Sequence edits to a nanobody modelled against a viral deoxycytidylate deaminase

The target is deoxycytidylate deaminase from Emalynvirus, possibly a single domain of it.

Target sequence: MQESSEDYAMTRPDRDSWLMDMARLVAQRSTCSRLHVGAIAVRGGQILSAGYNGAPSGLPHCVHTGDEPCRSSVHAEVNVIASAAKYGVSLLGASVYVTDSPCPACAGLLINAGIAELSYDRLYRDTTGLYWLQEAGVETQWLGSERNR

Starting nanobody, numbered sequentially along the chain: QVQLVESGGGLVQAGGSLRLSCAASGRTFSIAAMGWFRQAQGKEREFVATINIVEDKIYYTNSVKGRFTISRDDATNTVYLQMNSLKPEDTAIYYCAATTGFLGDYYYDPSKYKYWGQGTQVTVSS

A model of the two together, with the target as the first chain:
Amino acid sequence: MQESSEDYAMTRPDRDSWLMDMARLVAQRSTCSRLHVGAIAVRGGQILSAGYNGAPSGLPHCVHTGDEPCRSSVHAEVNVIASAAKYGVSLLGASVYVTDSPCPACAGLLINAGIAELSYDRLYRDTTGLYWLQEAGVETQWLGSERNR
Amino acid sequence: QVQLVESGGGLVQAGGSLRLSCAASGRTFSIAAMGWFRQAQGKEREFVATINIVEDKIYYTNSVKGRFTISRDDATNTVYLQMNSLKPEDTAIYYCAATTGFLGDYYYDPSKYKYWGQGTQVTVSS
Repeated sequence: MQESSEDYAMTRPDRDSWLMDMARLVAQRSTCSRLHVGAIAVRGGQILSAGYNGAPSGLPHCVHTGDEPCRSSVHAEVNVIASAAKYGVSLLGASVYVTDSPCPACAGLLINAGIAELSYDRLYRDTTGLYWLQEAGVETQWLGSERNR
Repeated sequence: QVQLVESGGGLVQAGGSLRLSCAASGRTFSIAAMGWFRQAQGKEREFVATINIVEDKIYYTNSVKGRFTISRDDATNTVYLQMNSLKPEDTAIYYCAATTGFLGDYYYDPSKYKYWGQGTQVTVSS
């Protein structure tokens, strides 16, 4: 009784860690050969939308032979917003978990979609998106250290 | 959900040394930066030093560079401030601070830190 309760509690992940793991699983479906990004939007315990970076639905996947940016891939954050719009789901007040911090363009879209919080794993080299989110009153949280512990 | 507890303050003569400790507990894996601020009587709280964990960078205010060293022990979730060559002007309450948000260039701004300890008094006599 006591030991089974402690074992369950010791193995139950923190909610933020669990949701970031879901975003990492979403990233595994990415069709980009260079970088796999996944994101989810949640509110009130429900997953509202999910997205990974990749070519638009029905178009050929990206093929990379160098370090050039993928020109035909839609960002995970954009796909979260697009999927929510497609199915009529509001992201107002949502918490977003994304495997890489958003670029400025994605940050602007997330702000205008009305999200309340953003959590990220890896820091994207252009940090302007995080500054924009924070200046707009969106709470930001780095969750990258949980992978090491 | 992060709690910070400072220790190591006290009374010391000018030229002496102290080592402050700040132990973090709770959801420590989400901490993006930890640092130290201080507040002398009648003055505003001011930045001393910070470790930005996300960017792996360390910052100091100019008046303590070369005398103070900030360090972190990941195994114990503890940040230290080694204070050498102490001066009467270093007298203040020293606060440990932490944030889960991205600091970047705003490491000096106390409004960017979400969690605070209770403070520990450092008094440097001449």

All structures and binding outcomes here are computed, and none has been tested by experiment.

The first mutant makes two edits in the binder's CDR1, R to M at position 27 and F to N at position 29. R27 forms salt bridges with target D14 and D16 and a hydrogen bond to Q141, while F29 rests against D14. Together the edits raise predicted affinity, and this mutant becomes the current lead. M27 only grazes target D16 and Q141, N29 makes a backbone hydrogen bond to S145, and binder S30 settles against target Q141. A polar residue at 29 may suit this acidic patch better than a ring does, though the edits cannot be separated here.

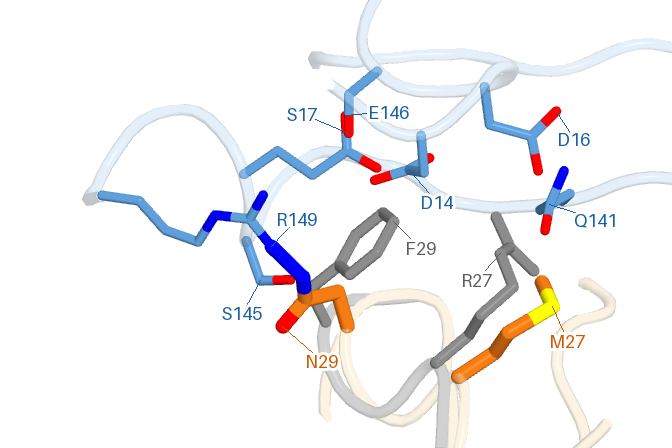
Binder positions 27 (R to M) and 29 (F to N), with old side chains gray, new ones orange, and target residues including D14, D16, Q141 and S145 blue. Throughout, dashed lines are the polar contacts of just the one model drawn; only those that persist from model to model count as bonds in the text.

The next mutant combines S to M at position 30 with G to Y at position 101, in CDR3. S30 hydrogen-bonds to target Q141, and G101 lies lightly against Q134 and T140. The likely result is a loss in affinity. Y101 gains contact with target Q134 and a hydrogen bond to E139, but M30 cannot keep serine's bond, and binder F102 loses a backbone bond to target T140. The lost bonds may outweigh the gains.

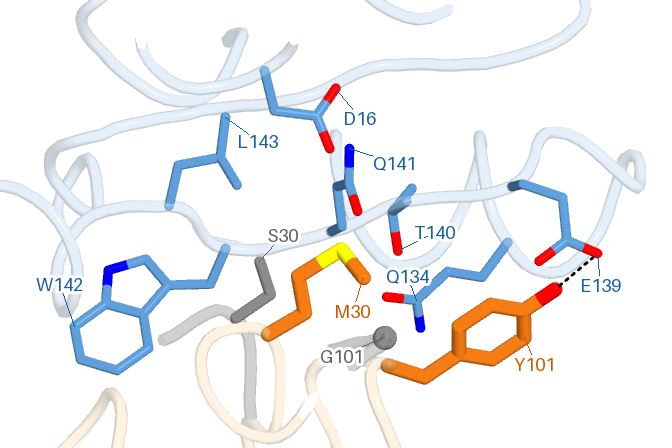
S to M at position 30 and G to Y at position 101, near target Q134, E139, T140 and Q141.

In CDR2, V to P at position 54 alters a residue lying against target L123 and W142. With this edit, the modelled complex seems more loosely bound. Proline touches the same two residues, so the contacts do not explain the loss.

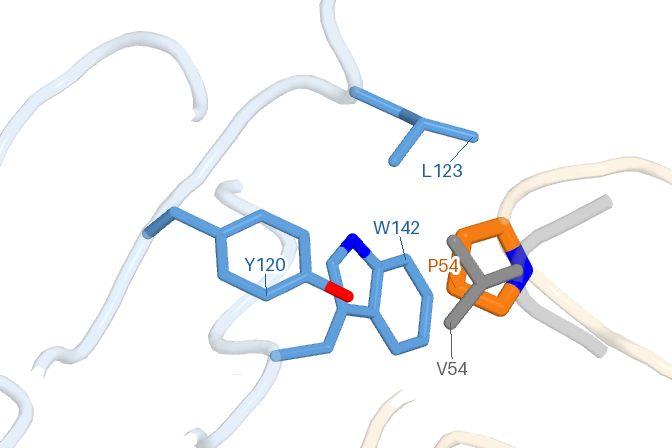
V to P at position 54, with target Y120, L123 and W142.

S to N at position 30 is paired with F to L at position 102. S30 bonds to target Q141, while F102 nestles among L123, T127, L130 and Y131 and makes backbone hydrogen bonds to Q134 and T140. The net prediction is much poorer binding. No reliable pose emerges. Leucine may fill this largely hydrophobic site less well than a ring, although N30 could also be responsible.

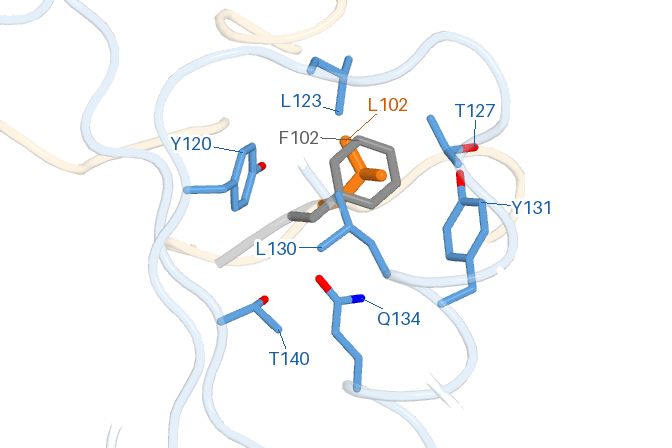
F to L at position 102, with target L123, T127, L130 and Y131.

Another mutant joins V to I at position 54, beside target L123 and W142, with G to R at position 101, which skims Q134 and T140. Predicted recognition of the target is far poorer. The model cannot place the binder with confidence. Both edits add bulk, and arginine may be especially hard to fit where there was no side chain.

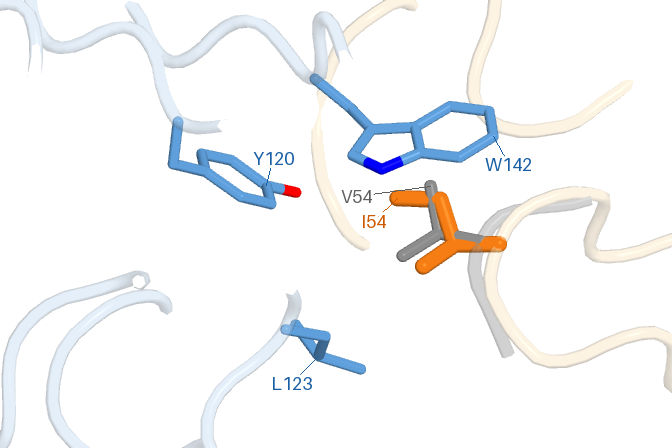
V to I at position 54, beside target Y120, L123 and W142.

G to Y at position 104 changes a CDR3 residue in marginal contact with target Y131. This edit sharply lowers predicted affinity. No dependable pose remains, suggesting that the loop needs glycine's flexibility or small size here.

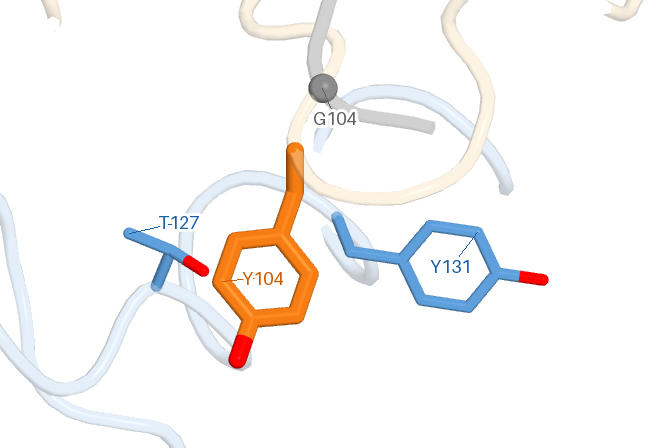
G to Y at position 104, with target T127 and Y131.

V to Y at position 54 comes with G to L at position 101. Again the valine sits against target L123 and W142, and the glycine brushes Q134 and T140. The probable outcome is a large loss in affinity. The binder's placement becomes uncertain, and either larger side chain could be crowding the interface.

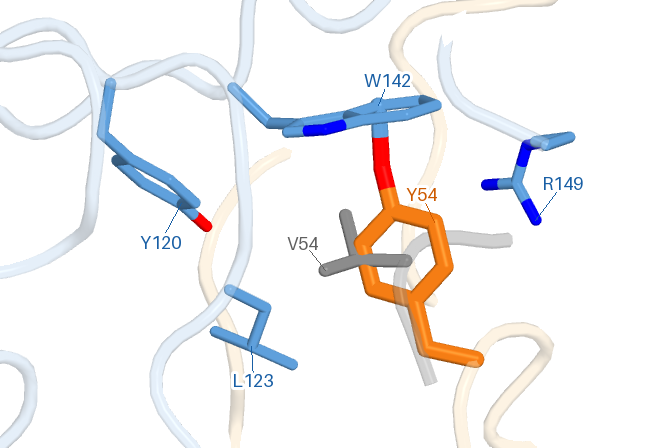
V to Y at position 54, with target L123, W142 and R149.

The following mutant couples I to F at position 31, in CDR1, with V to P at position 54. I31 only grazes target W142, and V54 contacts both L123 and W142. With these edits, the modelled complex seems more tightly bound, and it becomes the current lead. F31 and P54 keep their predecessors' contacts, but the pose shifts. Binder E55 reaches target L123, and framework R72 forms a salt bridge with target E146, although binder D74 also approaches that like charge. Binder S30 and F102 stop packing against target Q141 and L123, respectively. Since proline alone was unfavorable, F31 appears to matter, perhaps by reshaping the loops, but it is never tested without P54.

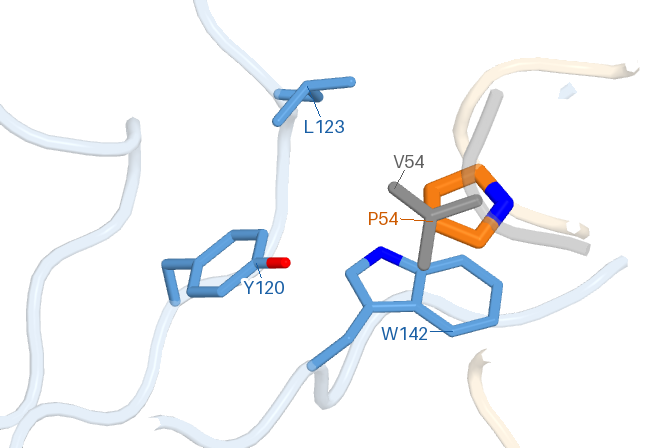
V to P at position 54, shown with target Y120, L123 and W142.

F to Y at position 102 is combined with G to R at position 104. F102 lies against target T127, L130 and Y131, with backbone bonds to Q134 and T140, and G104 skims Y131. Overall, predicted binding is much poorer. No trustworthy pose is found. Losing G104 may be enough, as it was earlier, so the effect of the added hydroxyl at 102 is unresolved.

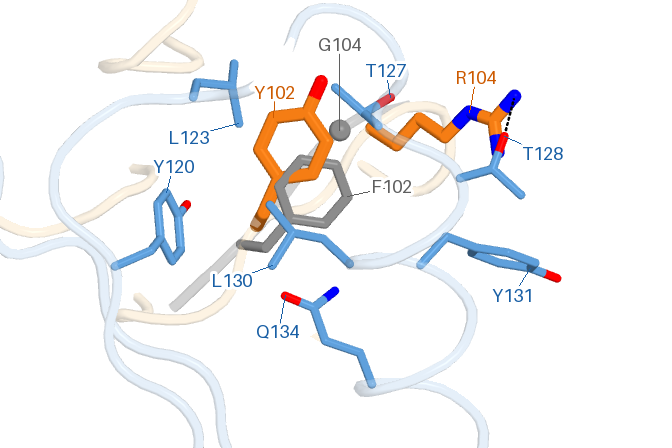
F to Y at position 102 and G to R at position 104, with target T127, L130, Y131 and Q134.

T to N at position 100 edits a CDR3 residue whose backbone hydrogen-bonds to that of target W142. Predicted recognition is better in this mutant, which becomes the current lead. N100 keeps the backbone bond and also packs against and hydrogen-bonds to target Q141, probably because its amide reaches farther than threonine's hydroxyl. Elsewhere, binder I53 meets target E146, and binder D56 forms a salt bridge with target R149.

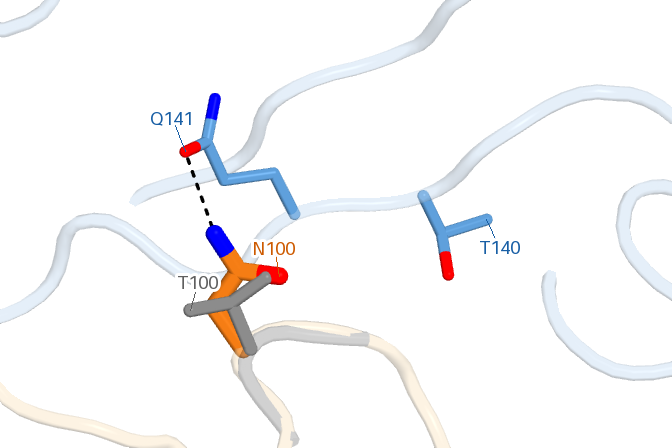
T to N at position 100, with target T140 and Q141.

A to L at position 32, in CDR1, accompanies K to H at position 114, in CDR3. A32 rests on target W142, and K114 forms a salt bridge with E139. The pair greatly lowers predicted affinity. The pose is no longer well defined. Leucine may crowd the tryptophan, while histidine, shorter and mostly uncharged, would be a poor partner for the glutamate.

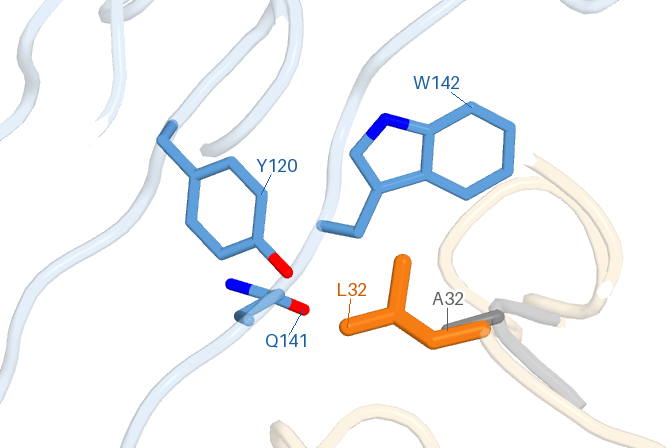
A to L at position 32, laid onto the earlier design's pose, with target Y120, Q141 and W142.

E to V at position 55 replaces a CDR2 residue lying against target L123. The expected result is a loss in affinity. V55 hardly reaches the leucine, so side-chain length may count for more here than hydrophobicity.

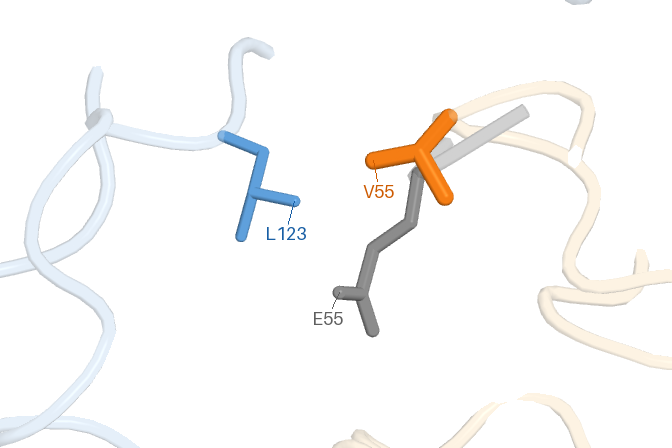
E to V at position 55, with target L123.

M to R at position 27 restores the starting residue where methionine now has no stable target contact. With this edit, the modelled complex seems about as tightly bound, and the current lead is kept. R27 only brushes target Q141 and W142 and does not regain its salt bridges. Binder T28, N29 and D56 lose contacts with target D14, L143 and R149, respectively. Position 27 appears to matter little in this pose.

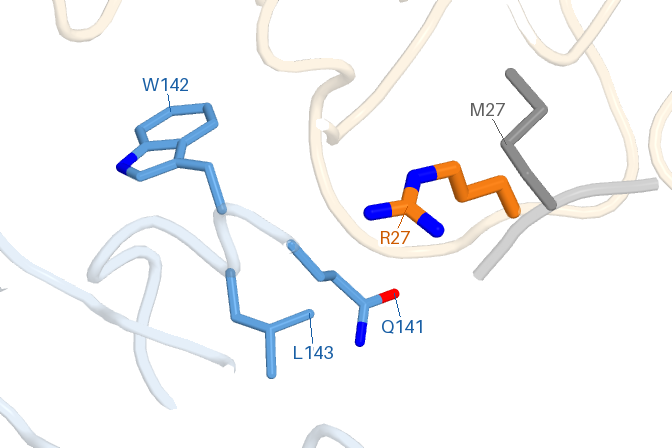
M to R at position 27, with target Q141, W142 and L143.

A to S at position 32 is made alongside G to I at position 101. A32 lies on target W142, and G101 lightly touches T140 and Q141. On balance, predicted binding is poorer. S32 barely meets W142, and I101 adds little contact. Binder N29 trades its hydrogen bond to target S17 for one to D16, and binder S30 reaches W142, but the CDR2 contacts with target E146 and R149 disappear. Either edit might have tilted the binder.

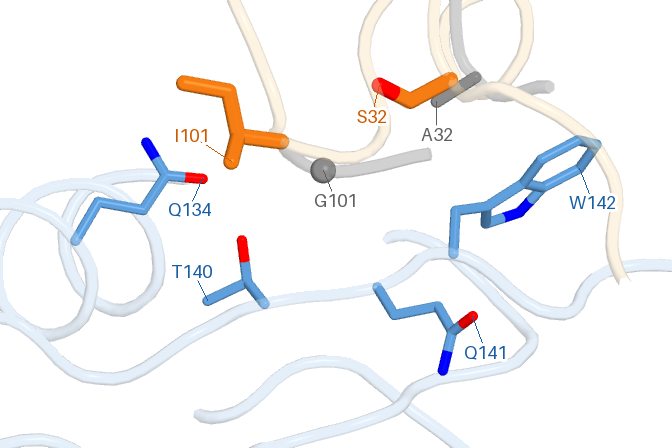
A to S at position 32 and G to I at position 101, with target Q134, T140, Q141 and W142.

G to S at position 101 adds a small side chain at the residue skimming target T140 and Q141. Predicted recognition is far poorer. S101 hydrogen-bonds to the backbone of target T140, yet binder N29, I53 and D56 lose their links to target S17, E146 and R149. Every mutant replacing G101 falls short regardless of side-chain size, which suggests that the loop needs a backbone shape favored by glycine.

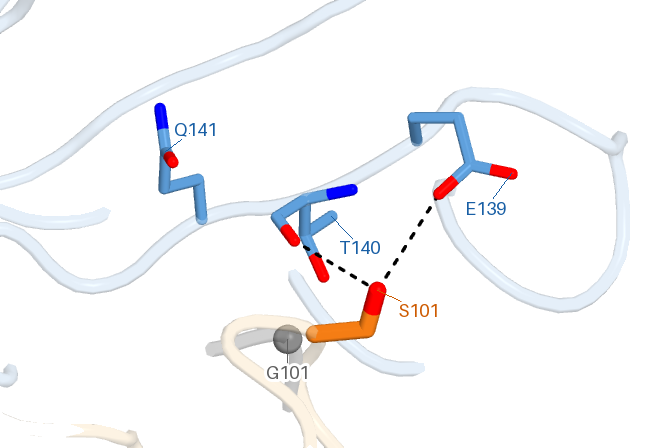
G to S at position 101, with target E139, T140 and Q141.

The best design overall is the mutant that introduced N100, which also carries M27, N29, F31 and P54. It is predicted to bind far better than the starting nanobody, with moderate confidence in its modelled interface.

Final sequence: QVQLVESGGGLVQAGGSLRLSCAASGMTNSFAAMGWFRQAQGKEREFVATINIPEDKIYYTNSVKGRFTISRDDATNTVYLQMNSLKPEDTAIYYCAATNGFLGDYYYDPSKYKYWGQGTQVTVSS

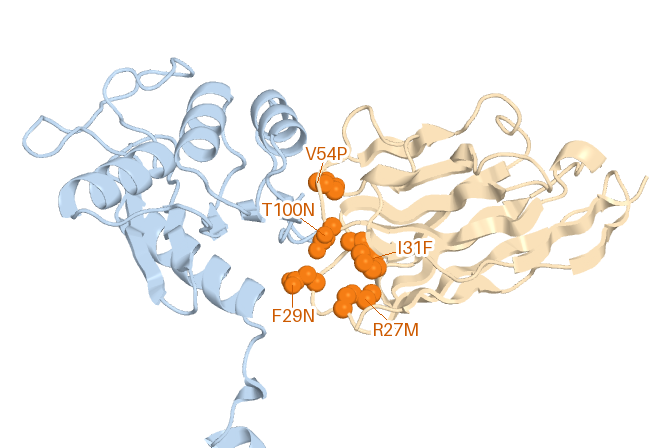
The final complex, with the target pale blue, the binder pale orange and side chains that differ from the start as orange spheres.

Against this target, the predictions favor a CDR3 that spans the helix bearing Y131 and the strand bearing W142. Binder position 100 does well with an amide for target Q141, and position 102 with phenylalanine against T127, L130 and Y131. Binder Y106 also lies against target Y131, and K114 supplies a positive charge for E139. Target W142 is covered by compact nonpolar binder residues, A32, I53 and P54, with proline favored only alongside F31. At the edges, the best model has polar N29 bonding to target D14 and S17, a long side chain at 55 reaching L123, and binder R72 and D56 pairing with target E146 and R149.

The predictions most clearly disfavor replacing binder G101 or G104, or swapping E55 for valine. Changes at binder positions 30, 32, 102 and 114, and larger residues at 54, also fare badly, though only in paired edits that leave the cause uncertain.